# Side-chain substitutions in a minibinder against ribosomal RNA large subunit methyltransferase H

The site on bacterial ribosomal RNA large subunit methyltransferase H posed a mixed chemical problem. Lysines, an arginine and a glutamate lay among aromatic rings and polar amides, so a binder had to accommodate charge, hydrogen bonding and nonpolar surface together. All structures and outcomes described here were computed, and none was measured.

Target sequence: MKVKLYFFGKTGEISAEEKELIKRINFRTNFELVALPQAGLSDVAKTKEKEADLFLSKISEKSFVVAFDERGKDLDSVEFSVWVKKQQETFGDLVFVLGGAHGLHPKVLNRANAKLRFGKMVWTRNLVRHMACEQLYRAFEIQAGSNFHKE

Starting binder sequence: SELAKASLEAGRRGEGLEEVADELYKLDSNGISNFAKAVAAEIGLDEDDANHLVHWIRVAWSEYKKGGISKKELAKRLARLYKKYERKANQ

Here is the predicted structure of the unmutated complex.
């Protein structure tokens, strides 16, 4: 079982706190946080499309793709843990993707097998990335029988 | 979509899925996603089962496009998937 989280940015943006979360996640499952270069074109639509093409080039048709998007469903931490476990037991390649500055191109959303979000509020991209890492860590700890699931 | 309905009908009849496979060969990645989602909607699956069916259709289609399985093998896989997920929808 391999889990990847793709984001658009530089590897140097990954904080020490995020690196610690990644390390802890890897005690439970094979996990990688992957930086893809931002396109940075003046045309928003072209930027989104170039970022989409790059992401899609990194995954296979066998990847189960989960997009974090404002139109995705909300799950609490226990629901997310149960949901992630089901996908891990069903699929061998689980991929999460966060959009760049302008969000995800429709072709990525159409490719995605599922869409999730972490609430209705707007967050900076670095905060969303950190939240995703933390919630994945929590999901795997809940699966391992730690006491997060009481809530 | 018309093709999703035709595919389900062909699967139920036990014939015509190779002709559906010919049409699926013409699709790109976006097109197969639209087709698979329409199939799941026609069956009336819940969200998780729909997501899973869409995934397996895409995997089978990808192997067919790459020449990894024949048209006849794709037809067989689609028929098995439709039967499995139609049964799930009726539970």
């Amino acid at each position: 079982m391999k889990v990847k989280l793709y984001f658009f940015g530089k590897t140097g943006e990954i904080s020490a706190e995020e690196k610690e979360l990644i390390k802890r996640i890897n005690f439970r499952t094979n996990f990688e946080l992957v930086a893809l270069p931002q396109a940075g074109l003046s045309d928003v639509a072209k930027t989104k499309e170039k970022e989409a093409d790059l992401f899609l080039s990194k995954i296979s048709e066998k990847s189960f793709v989960v997009a974090f998007d404002e139109r995705g469903k909300d799950l609490d931490s226990v629901e997310f843990s149960v949901w992630v476990k089901k996908q891990q037991e069903t699929f061998g390649d689980l991929v999460f993707v966060l959009g760049g500055a302008h969000g995800l191109h429709p072709k990525v959303l159409n490719r995605a097998n599922a869409k999730l979000r972490f609430g209705k509020m707007v967050w900076t991209r670095n905060l969303v990335r950190h939240m995703a890492c933390e919630q994945l860590y929590r999901a795997f700890e809940i699966q391992a029988g730690s006491n997060f699931h009481k809530e | 979509s018309e093709l999703a309905k035709a595919s389900l009908e062909a699967g139920r009849r036990g014939e015509g899925l190779e002709e559906v496979a010919d049409e699926l060969y013409k699709l790109d990645s976006n097109g197969i996603s639209n087709f698979a989602k329409a199939v799941a909607a026609e069956i009336g699956l819940d969200e998780d089962d729909a997501n899973h069916l869409v995934h397996w259709i895409r995997v089978a289609w990808s192997e067919y496009k790459k020449g990894g399985i024949s048209k006849k093998e794709l037809a067989k896989r689609l028929a098995r998937l439709y039967k499995k997920y139609e049964r799930k929808a009726n539970q």

The 91-residue binder met the target through its third and fourth helices. Each variant was compared with the reference, the best design up to that point and initially the starting binder.

## 1. D48M

Binder Asp48, in helix 4, formed salt bridges with target Lys73 and Lys86 and a hydrogen bond with Trp83. Carrying D48M, the complex was predicted to be about as stable as the reference, which was retained. Methionine kept only a contact with Lys86, where nonpolar packing may have offset the lost polar bonds.

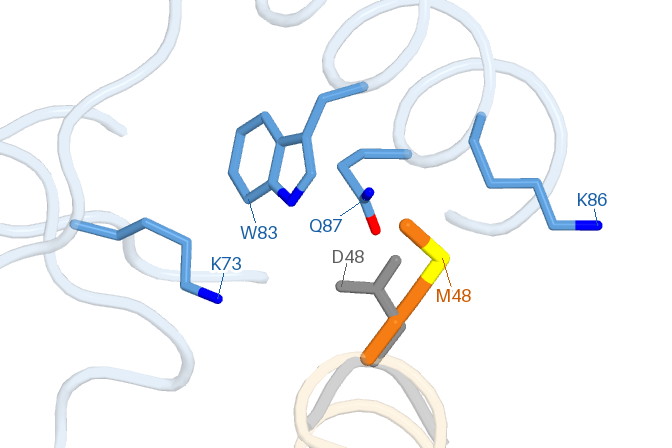
D48M near target Lys73, Trp83, Lys86 and Gln87, with the old side chain gray, the new one orange and target residues blue. Each close-up shows one of several predicted models, with close polar atoms joined by dashes; the text follows the consensus of the predictions, so the two can differ.

## 2. V59L

Binder Val59, in helix 4, rested against Lys62 in a target loop. V59L was expected to leave binding essentially as it was and was not adopted. Leucine also reached target Glu61, but extra nonpolar contact with these charged residues apparently offered little.

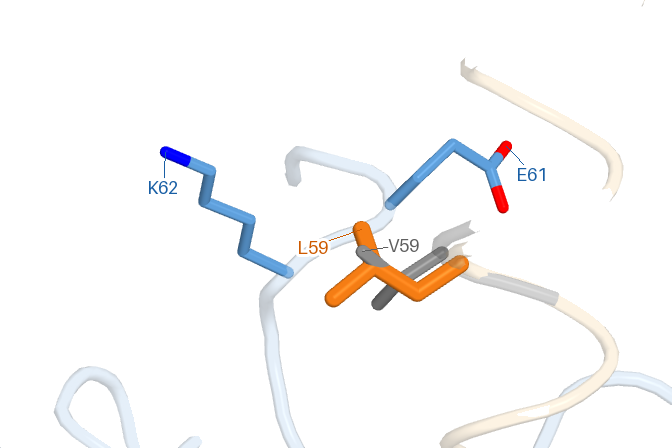
V59L beside target Glu61 and Lys62.

## 3. R58E

Binder Arg58, in helix 4, formed a salt bridge with target Glu61 and lay against Arg111 despite their like charges. R58E sharply lowered predicted affinity and was discarded. The binder could no longer be placed reliably, plausibly because a carboxylate would repel Glu61 instead of pairing with it.

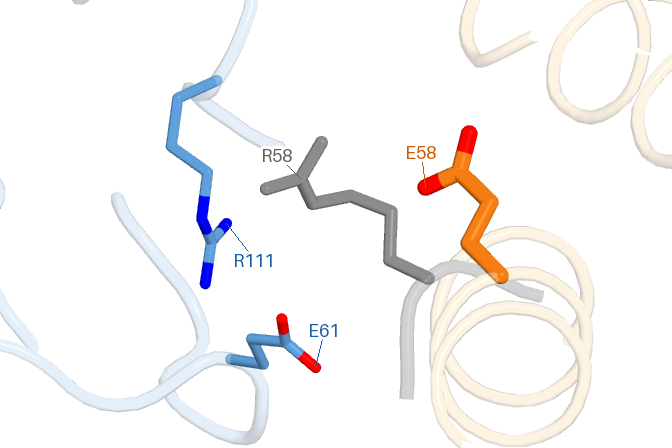
R58E with target Glu61 and Arg111.

## 4. S33E

Binder Ser33, in helix 3, sat against Asn110 in a target helix and hydrogen-bonded to its backbone. With S33E, the binder's modelled grip was greatly loosened, so serine stayed. No dependable binding arrangement emerged. Glutamate was probably too long for this close approach and could not replace the hydroxyl as a donor.

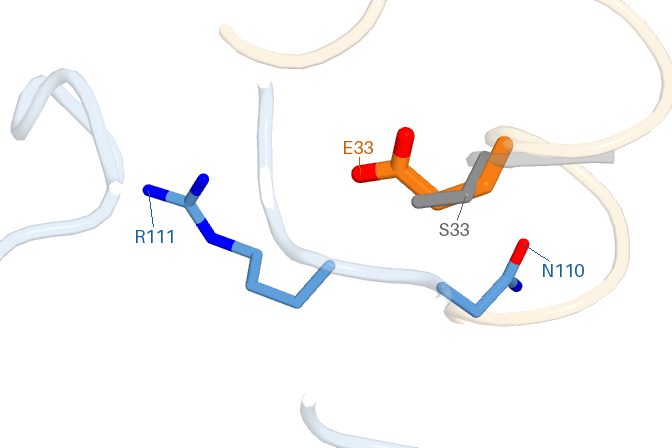
S33E with target Asn110 and Arg111.

## 5. K37I

Binder Lys37, in helix 3, hydrogen-bonded to the backbone and side chain of target Asn110. Predicted binding went down with K37I, which was rejected. The binder's placement became uncertain, perhaps because isoleucine lacked both lysine's reach and its donor group.

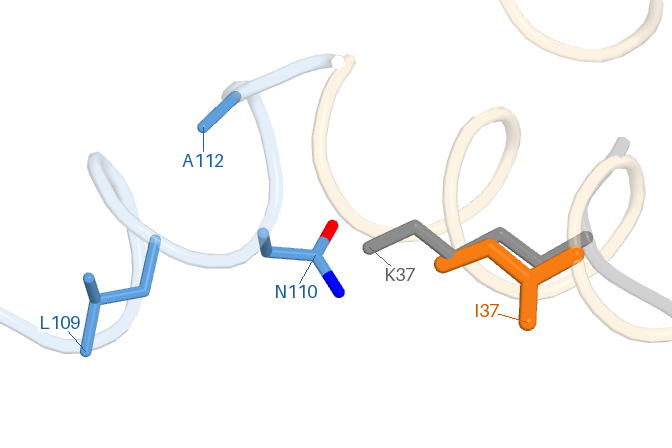
K37I near target Leu109, Asn110 and Ala112.

## 6. D48K

Binder Asp48 still engaged target Lys73, Trp83 and Lys86. Carrying D48K, the computed complex appeared less stable than the reference, and aspartate was kept. The model did not settle on a clear orientation. Since neutral methionine had been tolerated, repulsion from the target lysines seemed a likelier cause than loss of the acid alone.

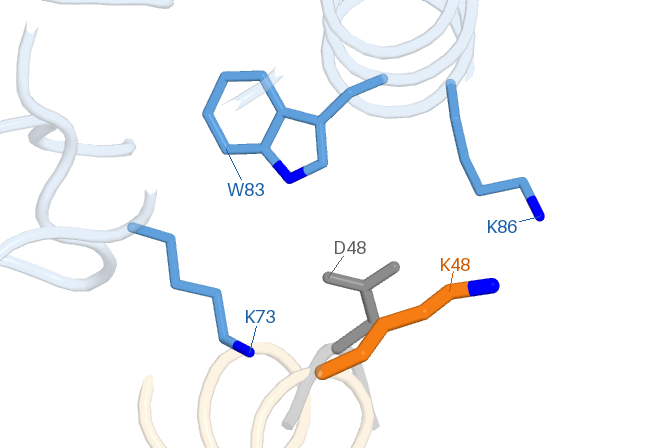
D48K with target Lys73, Trp83 and Lys86.

## 7. R58H

Binder Arg58 paired with target Glu61 and leaned on Arg111. R58H was expected to weaken binding severely and was dropped. As with glutamate, no trustworthy pose was found. Histidine is short and largely uncharged, so both results suggested a need for arginine's length and positive charge.

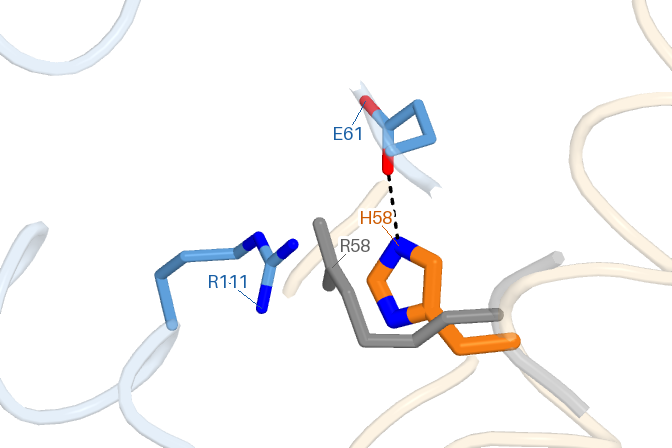
R58H with target Glu61 and Arg111.

## 8. N30S

Binder Asn30, in helix 3, hydrogen-bonded to target Asn110 through its backbone and side chain. N30S kept predicted affinity roughly unchanged, and the reference stood. Serine only grazed Asn110, and binder Lys37 lost its bond to that residue's side chain. These hydrogen bonds therefore seemed dispensable.

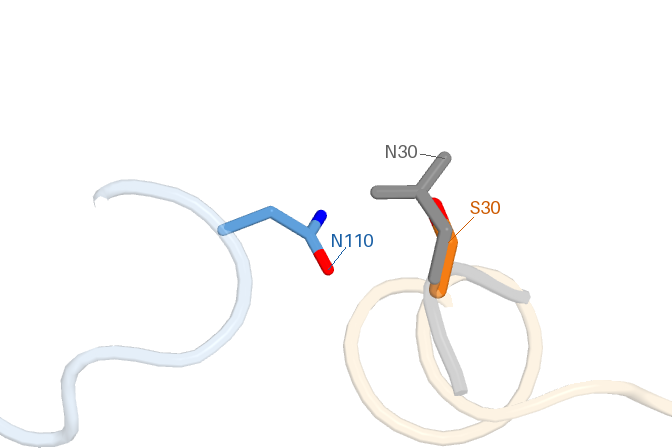
N30S beside target Asn110.

## 9. N30F

The amide of binder Asn30, hydrogen-bonded to target Asn110, was next exchanged for an aromatic ring. N30F tightened the modelled grip, and this variant became the reference. Phe30 lay against Asn110, whose side chain gained a hydrogen bond with binder Ser33 and lost that with Lys37. The ring probably covered surface that neither asparagine nor serine could.

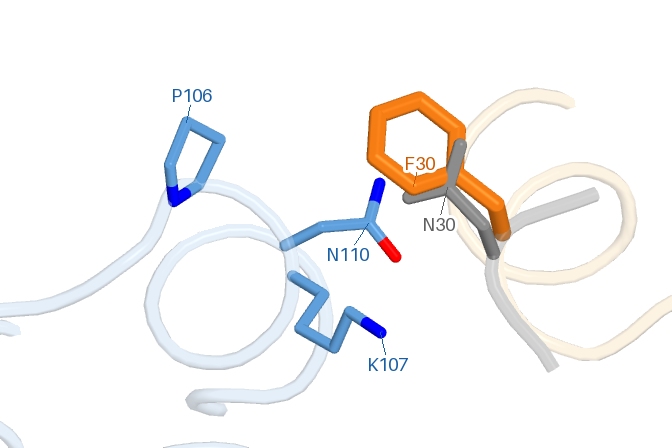
N30F with target Pro106, Lys107 and Asn110.

## 10. D48K

In the Phe30 reference, binder Asp48 formed a salt bridge with target Lys73 and a hydrogen bond with Trp83. Predicted binding again went down with D48K, which was set aside. Lys48 made no persistent contact with the target, consistent with a positive charge being unwelcome near Lys73 and Lys86.

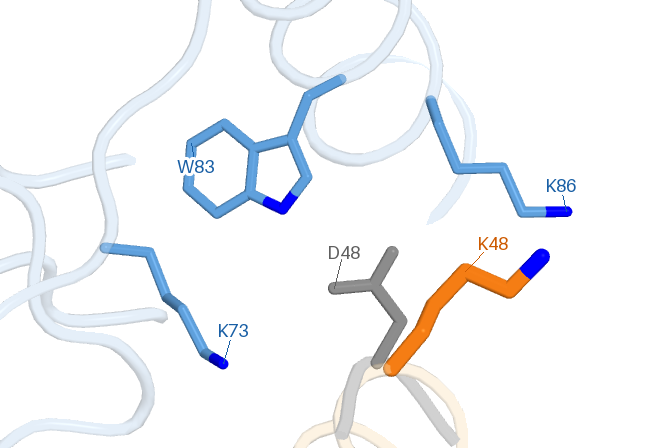
D48K in the Phe30 binder, with target Lys73, Trp83 and Lys86.

## 11. N34D

Binder Asn34, in helix 3, hydrogen-bonded to target Asn110. Carrying N34D, the complex was predicted to be more stable than the reference, and the substitution was carried forward with N30F.

Asp34 itself held no lasting target contact. Elsewhere, the backbone of binder Ser29 bonded to Asn110, Phe30 reached target Pro106, and Asp48 touched Lys86. Binder Ser33 lost its bond to the Asn110 backbone, Asp48 its salt bridge with Lys73, and His55 its contact with target Phe64. These shifts did not clearly explain the gain, although an added negative charge may have suited the lysine-rich site.

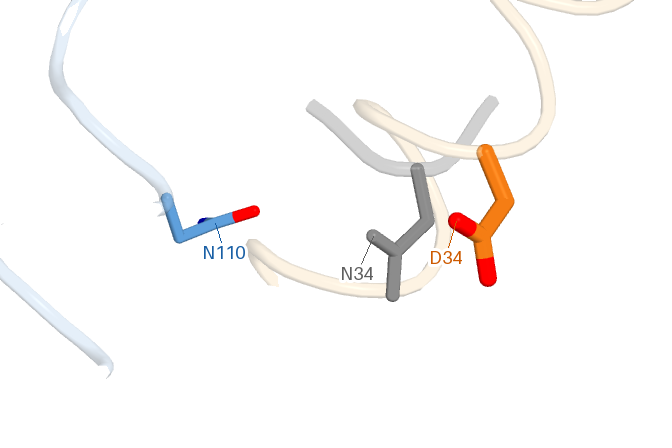
N34D beside target Asn110.

## 12. E47Y

Binder Glu47, in helix 4, lay against Lys73 in a target loop and formed a salt bridge with it. E47Y was expected to weaken binding and was not kept. Tyrosine still touched Lys73 and hydrogen-bonded to the backbone of target Lys115, but this apparently did not compensate for the lost charge or added bulk.

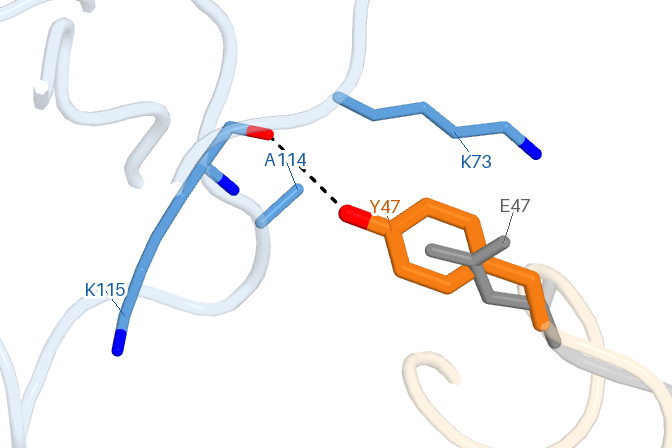
E47Y with target Lys73, Ala114 and Lys115.

## 13. H55Y

Binder His55, in helix 4, contacted target Lys62, Phe91 and Asn113, hydrogen-bonding to Asn113 and the Lys62 backbone. H55Y raised predicted affinity and joined N30F and N34D in the reference.

Tyrosine kept those neighbors and the backbone bond, gave up the bond to Asn113, and reached target Phe64. Its larger ring probably filled this aromatic patch better. Binder Phe30 and Ser33 also regained bonds with Asn110, while the Ser29 bond, the Phe30 contact with Pro106 and the Glu47 salt bridge lapsed.

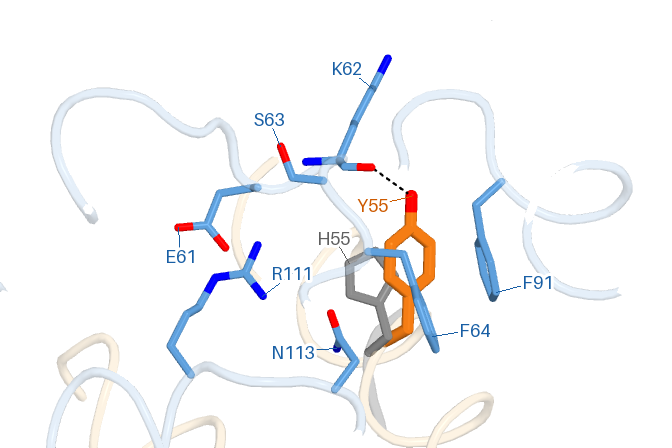
H55Y among target residues including Lys62, Phe64, Phe91 and Asn113.

## 14. Y55L

Binder Tyr55 touched target Lys62, Phe64, Phe91 and Asn113 and hydrogen-bonded to the Lys62 backbone. Y55L greatly loosened the modelled grip, so tyrosine remained. Leucine kept the other neighbors but lost Lys62 entirely. Binder Asn51 exchanged target Ala114 for Phe64, Val59 touched Lys62, and Glu47 recovered its salt bridge. Hydrophobicity alone thus seemed insufficient, as histidine and tyrosine had both supplied a ring and a donor.

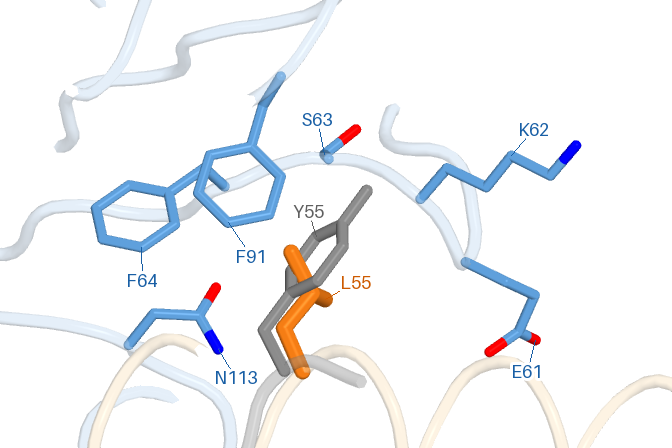
Y55L among target residues including Lys62, Phe64, Phe91 and Asn113.

## 15. S62E

Binder Ser62, in helix 4, rested against target Glu61. Predicted binding went down with S62E, and the reference was retained. The new glutamate still touched Glu61, which formed a salt bridge with binder Lys66 and lost that with Arg58. Binder Phe30 also lost its backbone bond to Asn110. Adjacent carboxylates probably disturbed the Arg58 pairing.

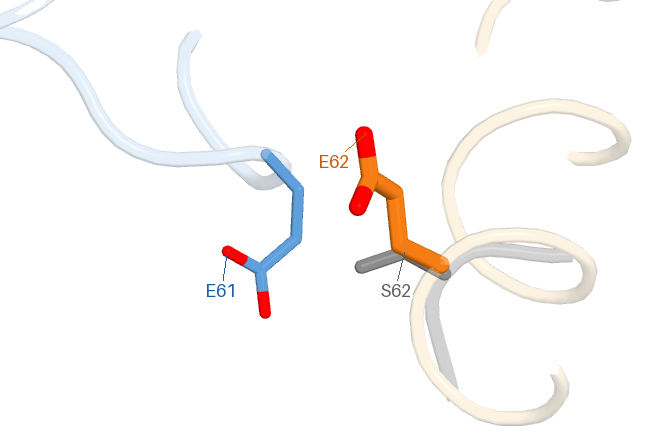
S62E beside target Glu61.

## The resulting design

The best design was variant 13, carrying N30F+N34D+H55Y. It was predicted to bind far better than the starting binder, with a confidently modelled interface. In that model, binder Phe30 touched target Lys107 and Asn110, and Asp34 did hydrogen-bond to Asn110, a contact not sustained when it was introduced.

Final binder sequence: SELAKASLEAGRRGEGLEEVADELYKLDSFGISDFAKAVAAEIGLDEDDANHLVYWIRVAWSEYKKGGISKKELAKRLARLYKKYERKANQ

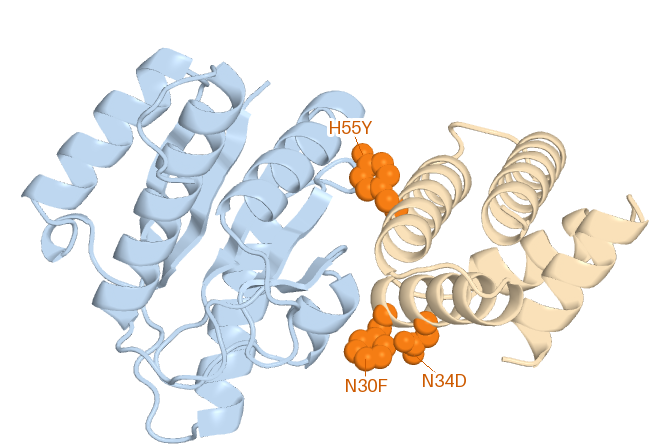
The final complex, with the target pale blue, the binder pale orange and side chains differing from the start shown as orange spheres.

## What the predictions favored

Around target Asn110, the predictions favored an aromatic ring at binder position 30, a small hydroxyl at 33, aspartate at 34 and a long donor at 37. At target Phe64 and Phe91, they favored tyrosine at binder position 55, combining ring packing with a bond to the Lys62 backbone. Binder Asn51, His52 and Trp56 also lined this region but were never varied.

Target Glu61 appeared to need arginine at binder position 58, with serine preferred over glutamate at 62. Near target Lys73, glutamate was favored over tyrosine at binder position 47, while position 48 accepted aspartate or methionine.

The largest predicted losses came from replacing binder Arg58, or from glutamate at 33 or leucine at 55. Isoleucine at 37 and lysine at 48 were also disfavored.